Antibody variants against a Zoogloeaceae (2Fe-2S)-binding protein

The starting design was an antibody Fv that sat across a helix and neighbouring loops of a (2Fe-2S)-binding protein from Zoogloeaceae. All structures and binding effects described here were computed, and none were measured.

Target sequence: MPTINVIEHNGIAHQLSADVGQSVMQAVTFAGISSMSADCGGACACATCHAYLDEAWMDRFPPVQETEDAMLDIVPERRPNSRLSCQLVLTEGMDGLTLHLPAAQF

Starting design: VH: QVQLVQSGAEVKKPGASVKVSCKASGYTFTDHTMHWVRQAPGQGLEWMGNILIDVGIANYAEKFKNRVTMTRDTSISTAYMELSRLRSDDTAVYYCARKAHVGALGYWGQGTLVTVSS VL: DIVMTQSPLSLPVTPGEPASISCRSSQNLDYGSYPPYLEWYLQKPGQSPQLLIYKTSNLYSGVPDRFSGSGSGTDFTLKISRVEAEDVGVYYCFQTSQKPYTFGQGTKVEIK

Antibody residues carry H: (heavy) or L: (light), and target residues have no prefix. Numbering runs sequentially along each chain.

In CDR-H2, H:Leu52 and H:Ile57 covered a hydrophobic patch formed by Ala70, Met71, Ile74 and Phe106. H:Thr33 of CDR-H1 lay against the helix, and H:Lys99 of CDR-H3 formed salt bridges with Asp69 and Asp73. The CDR-L1 tyrosines gathered around Pro80, while L:Lys99 of CDR-L3 hydrogen-bonded to the target backbone. Each mutant was made from, and compared with, the best design so far, called the incumbent.

The first mutant was H:His35Trp/H:Arg98Gln/H:Ala100Pro/L:Tyr37Arg. The tyrosine had rested on Pro80, the histidine and arginine had grazed Asp73 and Glu66 respectively, and the alanine had no stable contact. It was a far poorer predicted binder, with no reliable pose. Losing a ring against proline may have contributed, though the replacements could not be judged separately.

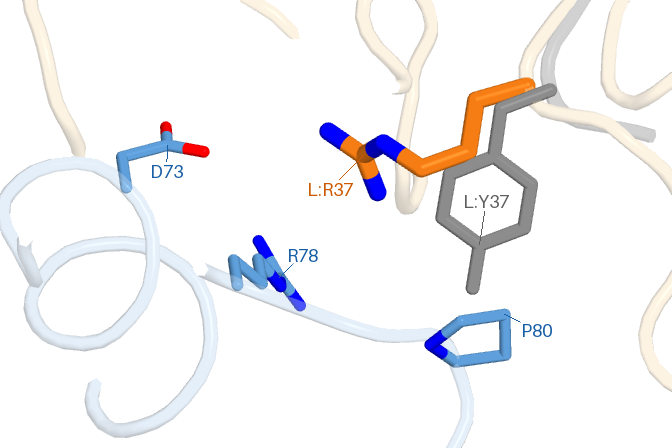
L:Tyr37Arg overlaid on the incumbent's pose near Asp73, Arg78 and Pro80, with the old side chain gray, the new one orange and target residues blue. Each close-up shows one of several predicted models, with close polar atoms joined by dashes; the text counts only contacts that most of the models share.

In H:His35Tyr/H:Asn59Lys/L:Tyr31Asp/L:Tyr37Met, the outgoing asparagine had bonded to the Ile74 backbone, and the two tyrosines had together covered Arg79, Pro80 and Asn81. The result was a much poorer predicted binder that could not be placed confidently. That target loop had probably lost too much aromatic cover.

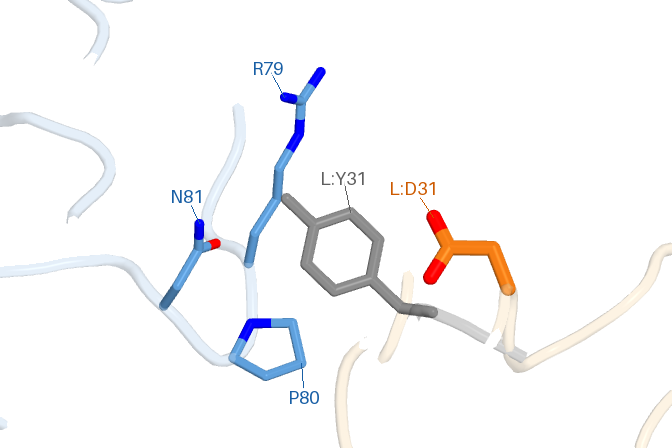
L:Tyr31Asp overlaid on the incumbent's pose beside Arg79, Pro80 and Asn81.

H:Leu52Phe/H:Ile57Phe/H:Asn59Phe/L:Lys99Leu changed three residues touching Ile74 and the lysine bonded to the backbone of Asp73 and Val75. This mutant was a far poorer predicted binder, and its position was uncertain. Three rings may have crowded the hydrophobic patch, and a leucine side chain cannot donate hydrogen bonds.

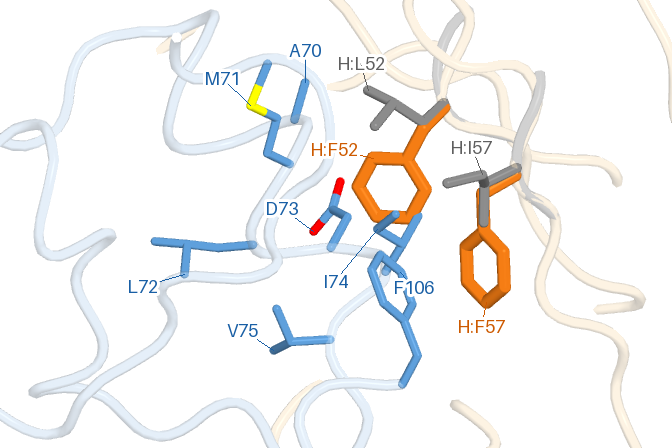
H:Leu52Phe/H:Ile57Phe overlaid on the incumbent's pose near Ala70, Met71, Ile74 and Phe106.

Next came H:Asp31Ala/H:Leu52Ile/H:Val55Met/L:Tyr34Leu. The aspartate had skimmed the helix, the leucine had covered the patch, the valine had met Ala45, and the tyrosine had lain against Glu55, Pro80 and Asn81. It proved a much poorer predicted binder, without a dependable pose. Isoleucine's branching near the backbone, or the missing ring, may have spoiled the fit.

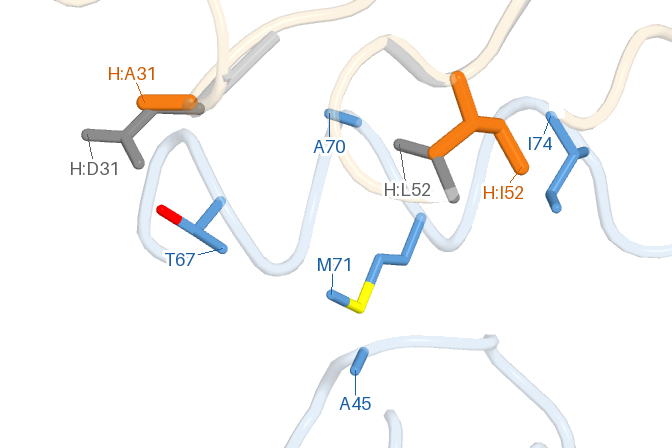
H:Leu52Ile/H:Asp31Ala overlaid on the incumbent's pose near Thr67, Ala70, Met71 and Ile74.

H:Leu52Ile/H:Ile57Met/L:Ser33Ile/L:Tyr101Trp altered both residues on the patch, a serine hydrogen-bonded to Glu55 and a tyrosine that brushed Asp73. It was a far poorer predicted binder and found no convincing placement. Reshaped packing and the loss of the serine hydroxyl were plausible causes.

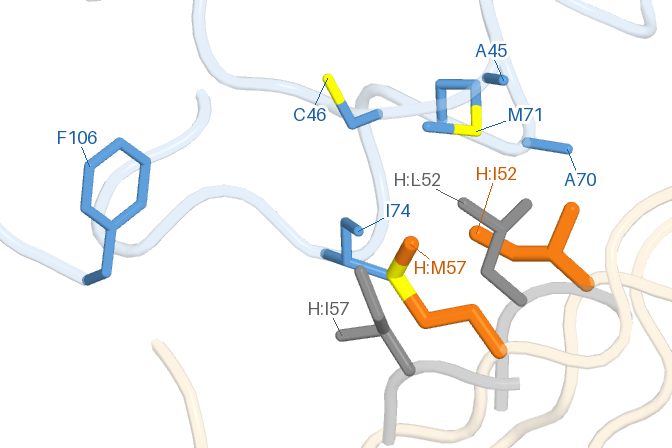
H:Leu52Ile/H:Ile57Met with Ala70, Met71, Ile74 and Phe106.

In H:Asn59Ser/L:Tyr34Phe, the asparagine had touched Ile74 and bonded to its backbone, and the tyrosine had contacted Glu55, Pro80 and Asn81. This was a better predicted binder and became the incumbent. The serine still touched Ile74, without the bond, while the phenylalanine kept the ring's contacts and added Met58. H:Thr33 moved its hydrogen bond from the Ala70 backbone to Asp73, and H:Asn50 gained one to the Asp73 backbone. Trimming the two side chains may have let the heavy chain settle around Asp73.

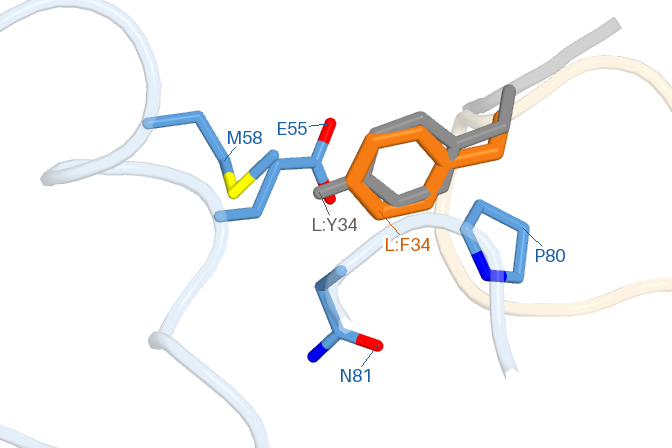
L:Tyr34Phe with Glu55, Met58, Pro80 and Asn81.

H:Asp31Val/H:Thr33His/L:Tyr101Arg replaced an aspartate against Thr67 and close to the like-charged Glu66, the threonine bonded to Asp73, and the tyrosine at that acid's edge. A much poorer predicted binder resulted, with no trustworthy pose. Histidine was possibly too large to sit so near the helix, outweighing any relief of charge repulsion.

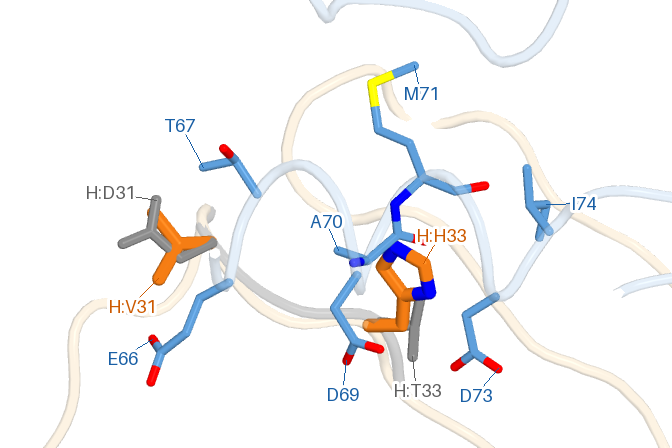
H:Thr33His/H:Asp31Val overlaid on the incumbent's pose near Glu66, Thr67, Ala70 and Asp73.

The residues exchanged in H:Ile51Asp/H:Ser59Glu/L:Ser97Met/L:Tyr101Phe had made only glancing contacts, except for H:Ser59 against Ile74. The mutant was a far poorer predicted binder whose placement was unresolved. New carboxylates probably suited the acidic helix badly, and removing the isoleucine may have disturbed the antibody's own packing.

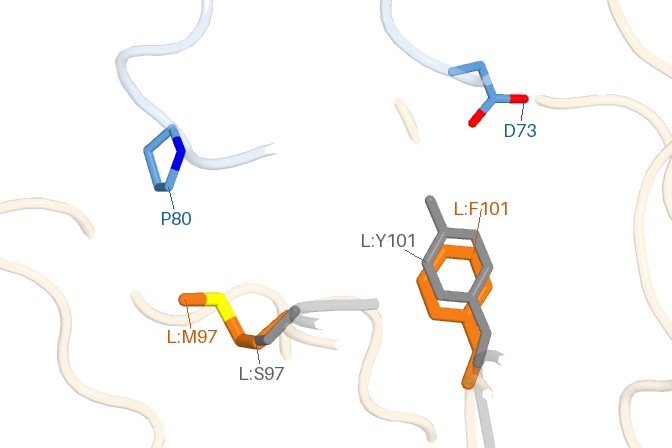
L:Ser97Met/L:Tyr101Phe with Asp73 and Pro80.

H:Ile53Pro/H:Asp54Val/H:Val55Asn/H:Val102Leu changed residues with no lasting target contact beyond a light touch of H:Val55 on Ala45. It was a better predicted binder, and all four replacements were carried forward. H:Asn55 hydrogen-bonded to the Ala45 backbone and H:Val54 grazed Met71, while the proline and leucine made no regular contact and H:His35 lost a bond to Asp73. The new backbone bond and the removal of a negative charge may both have helped.

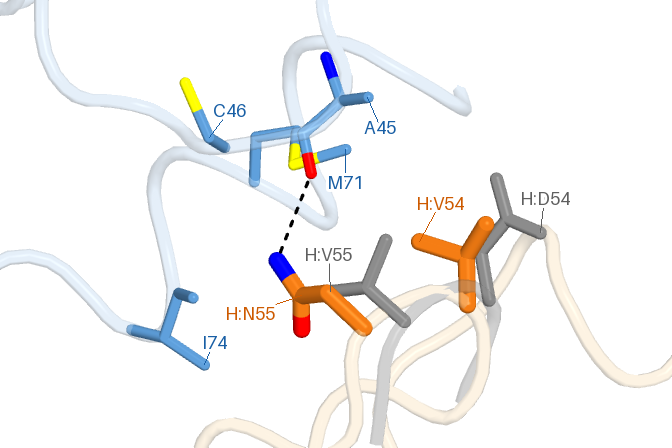
H:Val55Asn/H:Asp54Val with Ala45, Cys46, Met71 and Ile74.

In H:Asn50Gln/H:Ser59Ala/L:Tyr31Arg/L:Ser97Gly, the asparagine had bonded to the Asp73 backbone, both serines had been marginal, and the tyrosine had spanned Arg79 to Asn81. This was a poorer predicted binder. Glutamine preserved the backbone bond. The arginine formed a salt bridge with Glu77, but left Pro80 and Asn81 and sat near the positive Arg79. The bridge and some added heavy-chain contacts apparently did not repay those costs.

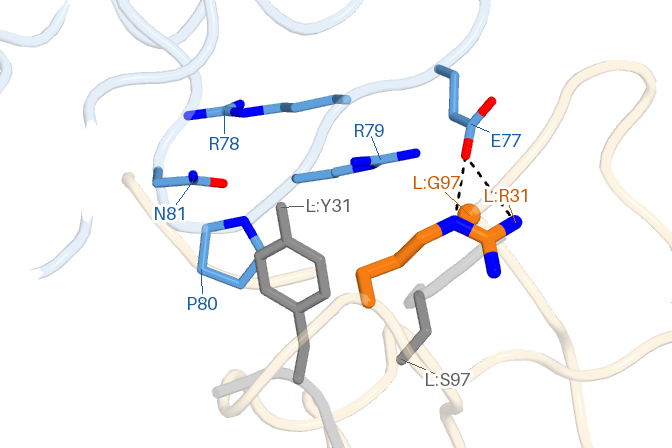
L:Tyr31Arg/L:Ser97Gly with Glu77, Arg78, Arg79, Pro80 and Asn81.

H:Thr33Phe/L:Tyr31Thr exchanged the hydrogen-bond partners of Asp73 and Asn81. The pair gave a far poorer predicted binder with no credible pose. A ring was likely too bulky against the helix, threonine too short to cover the loop, or both.

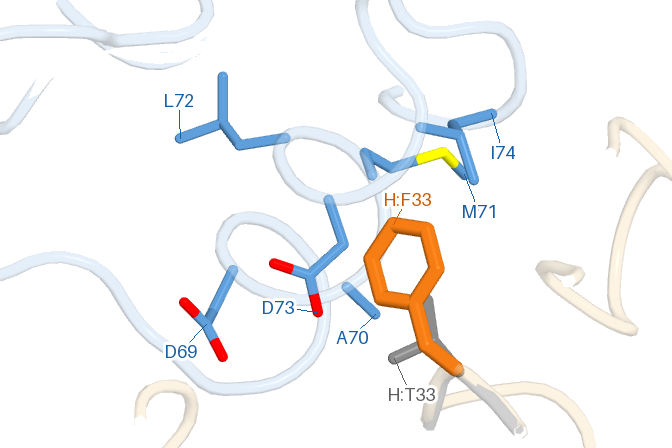
H:Thr33Phe overlaid on the incumbent's pose near Asp69, Ala70, Asp73 and Ile74.

L:Ser33Ile/L:Tyr101Ala replaced the serine that held Glu55 through both side chain and backbone, and the tyrosine that just reached Asp73. It was a much poorer predicted binder. Isoleucine touched Glu55 without bonding, alanine had no stable contact, and L:Tyr31 let go of Asn81, although L:Lys99 gained a hold on Ile74. Denying Glu55 a polar partner may have loosened CDR-L1.

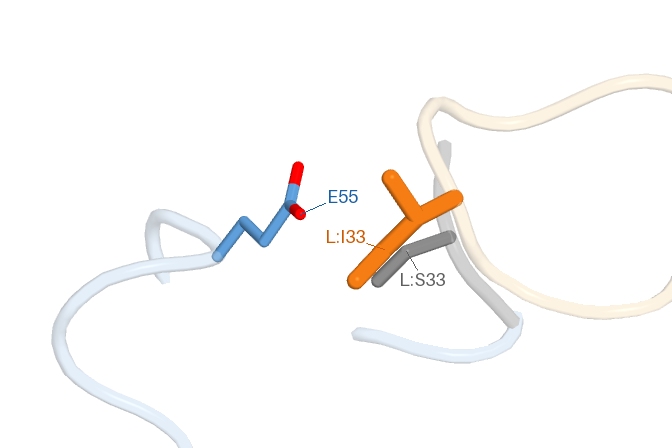
L:Ser33Ile with Glu55.

H:Thr33His/H:Ile57Phe/L:Phe34Met/L:Lys99Phe involved, in order, contacts with Asp73, the hydrophobic patch, the Pro80 loop and the backbone of Asp73 and Val75. The outcome was a far poorer predicted binder. With no reliable pose and so much of the interface altered, no single cause could be identified.

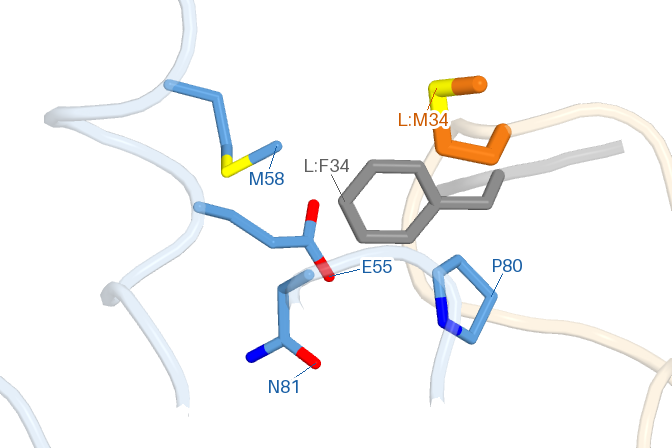
L:Phe34Met overlaid on the incumbent's pose near Glu55, Met58, Pro80 and Asn81.

In H:Thr33Ser/H:Leu52Ala/H:Gly103Lys, the threonine had lain on Ala70 and Asp73 and the leucine on Ala70, Met71 and Ile74, while the glycine had no regular partner. This mutant was a better predicted binder and took over as incumbent. Serine retained the threonine's contacts, including the Asp73 bond, and alanine still met Met71 and Ile74. H:Val54 now rested on Thr67 and Met71, and H:Asp31 on Glu66, though L:Ser33 lost its backbone bond to Glu55. Smaller side chains may have allowed a closer approach. The lysine made no steady contact, but its charge could have complemented the acidic surface.

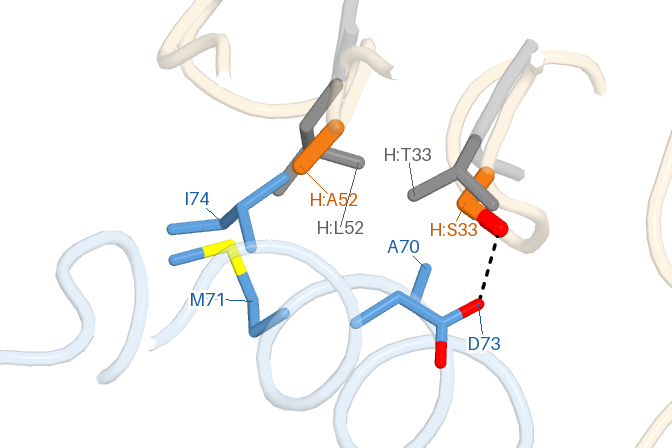
H:Thr33Ser/H:Leu52Ala with Ala70, Met71, Asp73 and Ile74.

H:Asp31Asn/H:Ser33Gln/L:Phe34His changed the residues bonded to Thr67 and Asp73, along with the ring on Glu55, Pro80 and Asn81. It was a much poorer predicted binder and could not be positioned with confidence. Glutamine may have been too long for its site, and histidine too polar for the ring's packing role.

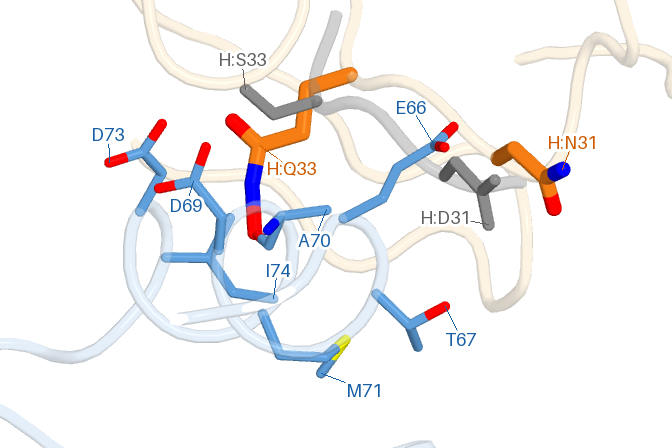
H:Ser33Gln/H:Asp31Asn with Glu66, Thr67, Ala70 and Asp73.

Then came H:Leu102Phe/L:Tyr101His. By now the leucine lay against Val64 and Asp69, bonding to the latter through its backbone, while the tyrosine still brushed Asp73. The mutant was a poorer predicted binder. Phenylalanine additionally reached Gln65 and Glu66 but lost that bond, neighbouring H:His101 lost its bond to the Val64 backbone, and the new histidine had no lasting contact. Broader packing seemingly did not make up for the hydrogen bonds.

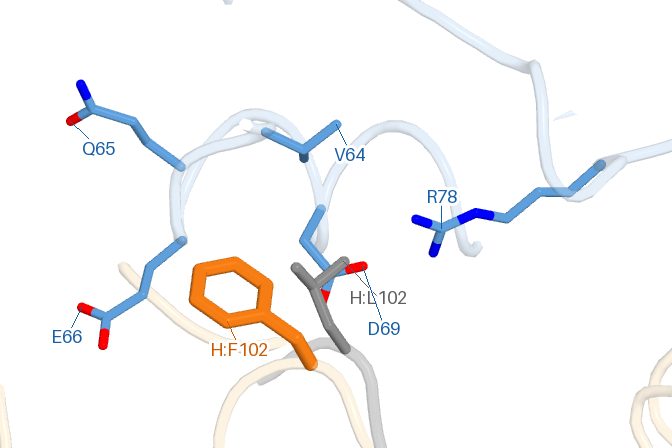
H:Leu102Phe with Val64, Gln65, Glu66, Asp69 and Arg78.

H:Ser33Thr/H:Ile57Tyr/H:Leu102Lys/L:Phe34Pro replaced the serine on Asp73, the isoleucine on Ile74 and Phe106, the leucine on Val64 and Asp69, and the ring beside Pro80. It was a far poorer predicted binder. Threonine and lysine kept the hydrogen bonds at their positions, but tyrosine traded Ile74 for Cys46, proline made no stable contact, and L:Tyr31 lost its bond to Asn81. Weaker cover of the loop and the patch was the likeliest explanation.

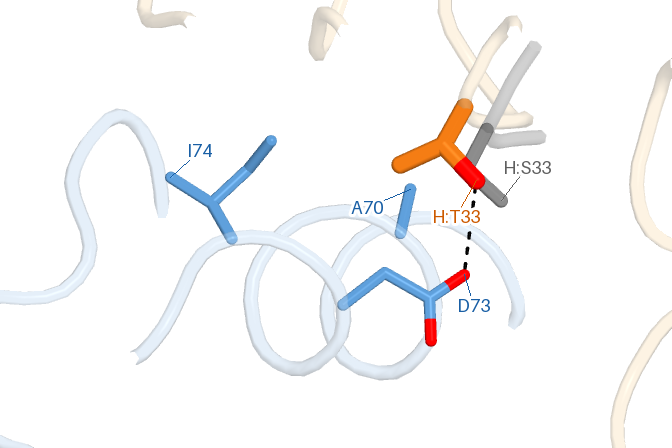
H:Ser33Thr with Ala70, Asp73 and Ile74.

The best design overall was the incumbent established by H:Thr33Ser/H:Leu52Ala/H:Gly103Lys, which also carried H:Asn59Ser/L:Tyr34Phe and H:Ile53Pro/H:Asp54Val/H:Val55Asn/H:Val102Leu. It was a far better predicted binder than the starting design, with a confidently modelled interface.

Final design: VH: QVQLVQSGAEVKKPGASVKVSCKASGYTFTDHSMHWVRQAPGQGLEWMGNIAPVNGIASYAEKFKNRVTMTRDTSISTAYMELSRLRSDDTAVYYCARKAHLKALGYWGQGTLVTVSS VL: DIVMTQSPLSLPVTPGEPASISCRSSQNLDYGSFPPYLEWYLQKPGQSPQLLIYKTSNLYSGVPDRFSGSGSGTDFTLKISRVEAEDVGVYYCFQTSQKPYTFGQGTKVEIK

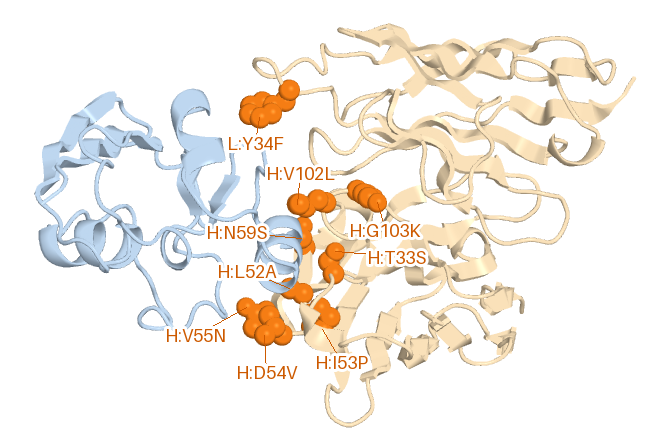
The whole final complex, with the target pale blue, the antibody pale orange and side chains that differ from the start as orange spheres.

The predictions favored a close, polar fit to the acidic helix, though replacements always came in groups, so each preference is an inference. H:Lys99 paired with Asp69 and Asp73, supported by a small hydroxyl residue at H:33 and hydrogen bonds from H:Asn50, H:His101, L:Lys99 and the H:Leu102 backbone. Around Met71 and Ile74, they favored compact H:Ala52, H:Val54 and H:Ser59 beside an unchanged H:Ile57, with H:Asn55 bonding to the Ala45 backbone. On the light chain, they favored aromatic rings at L:31, L:34 and L:37 around Pro80, and serine at L:33 for Glu55.

The predictions went against bulky residues at H:33 and H:59, aromatic rings on the hydrophobic patch, new acids in CDR-H2 and hydrophobic replacements for L:Ser33 or L:Lys99. Every mutant that changed L:Tyr101 was also a poorer predicted binder, so a slight contact was no assurance that a residue could be spared.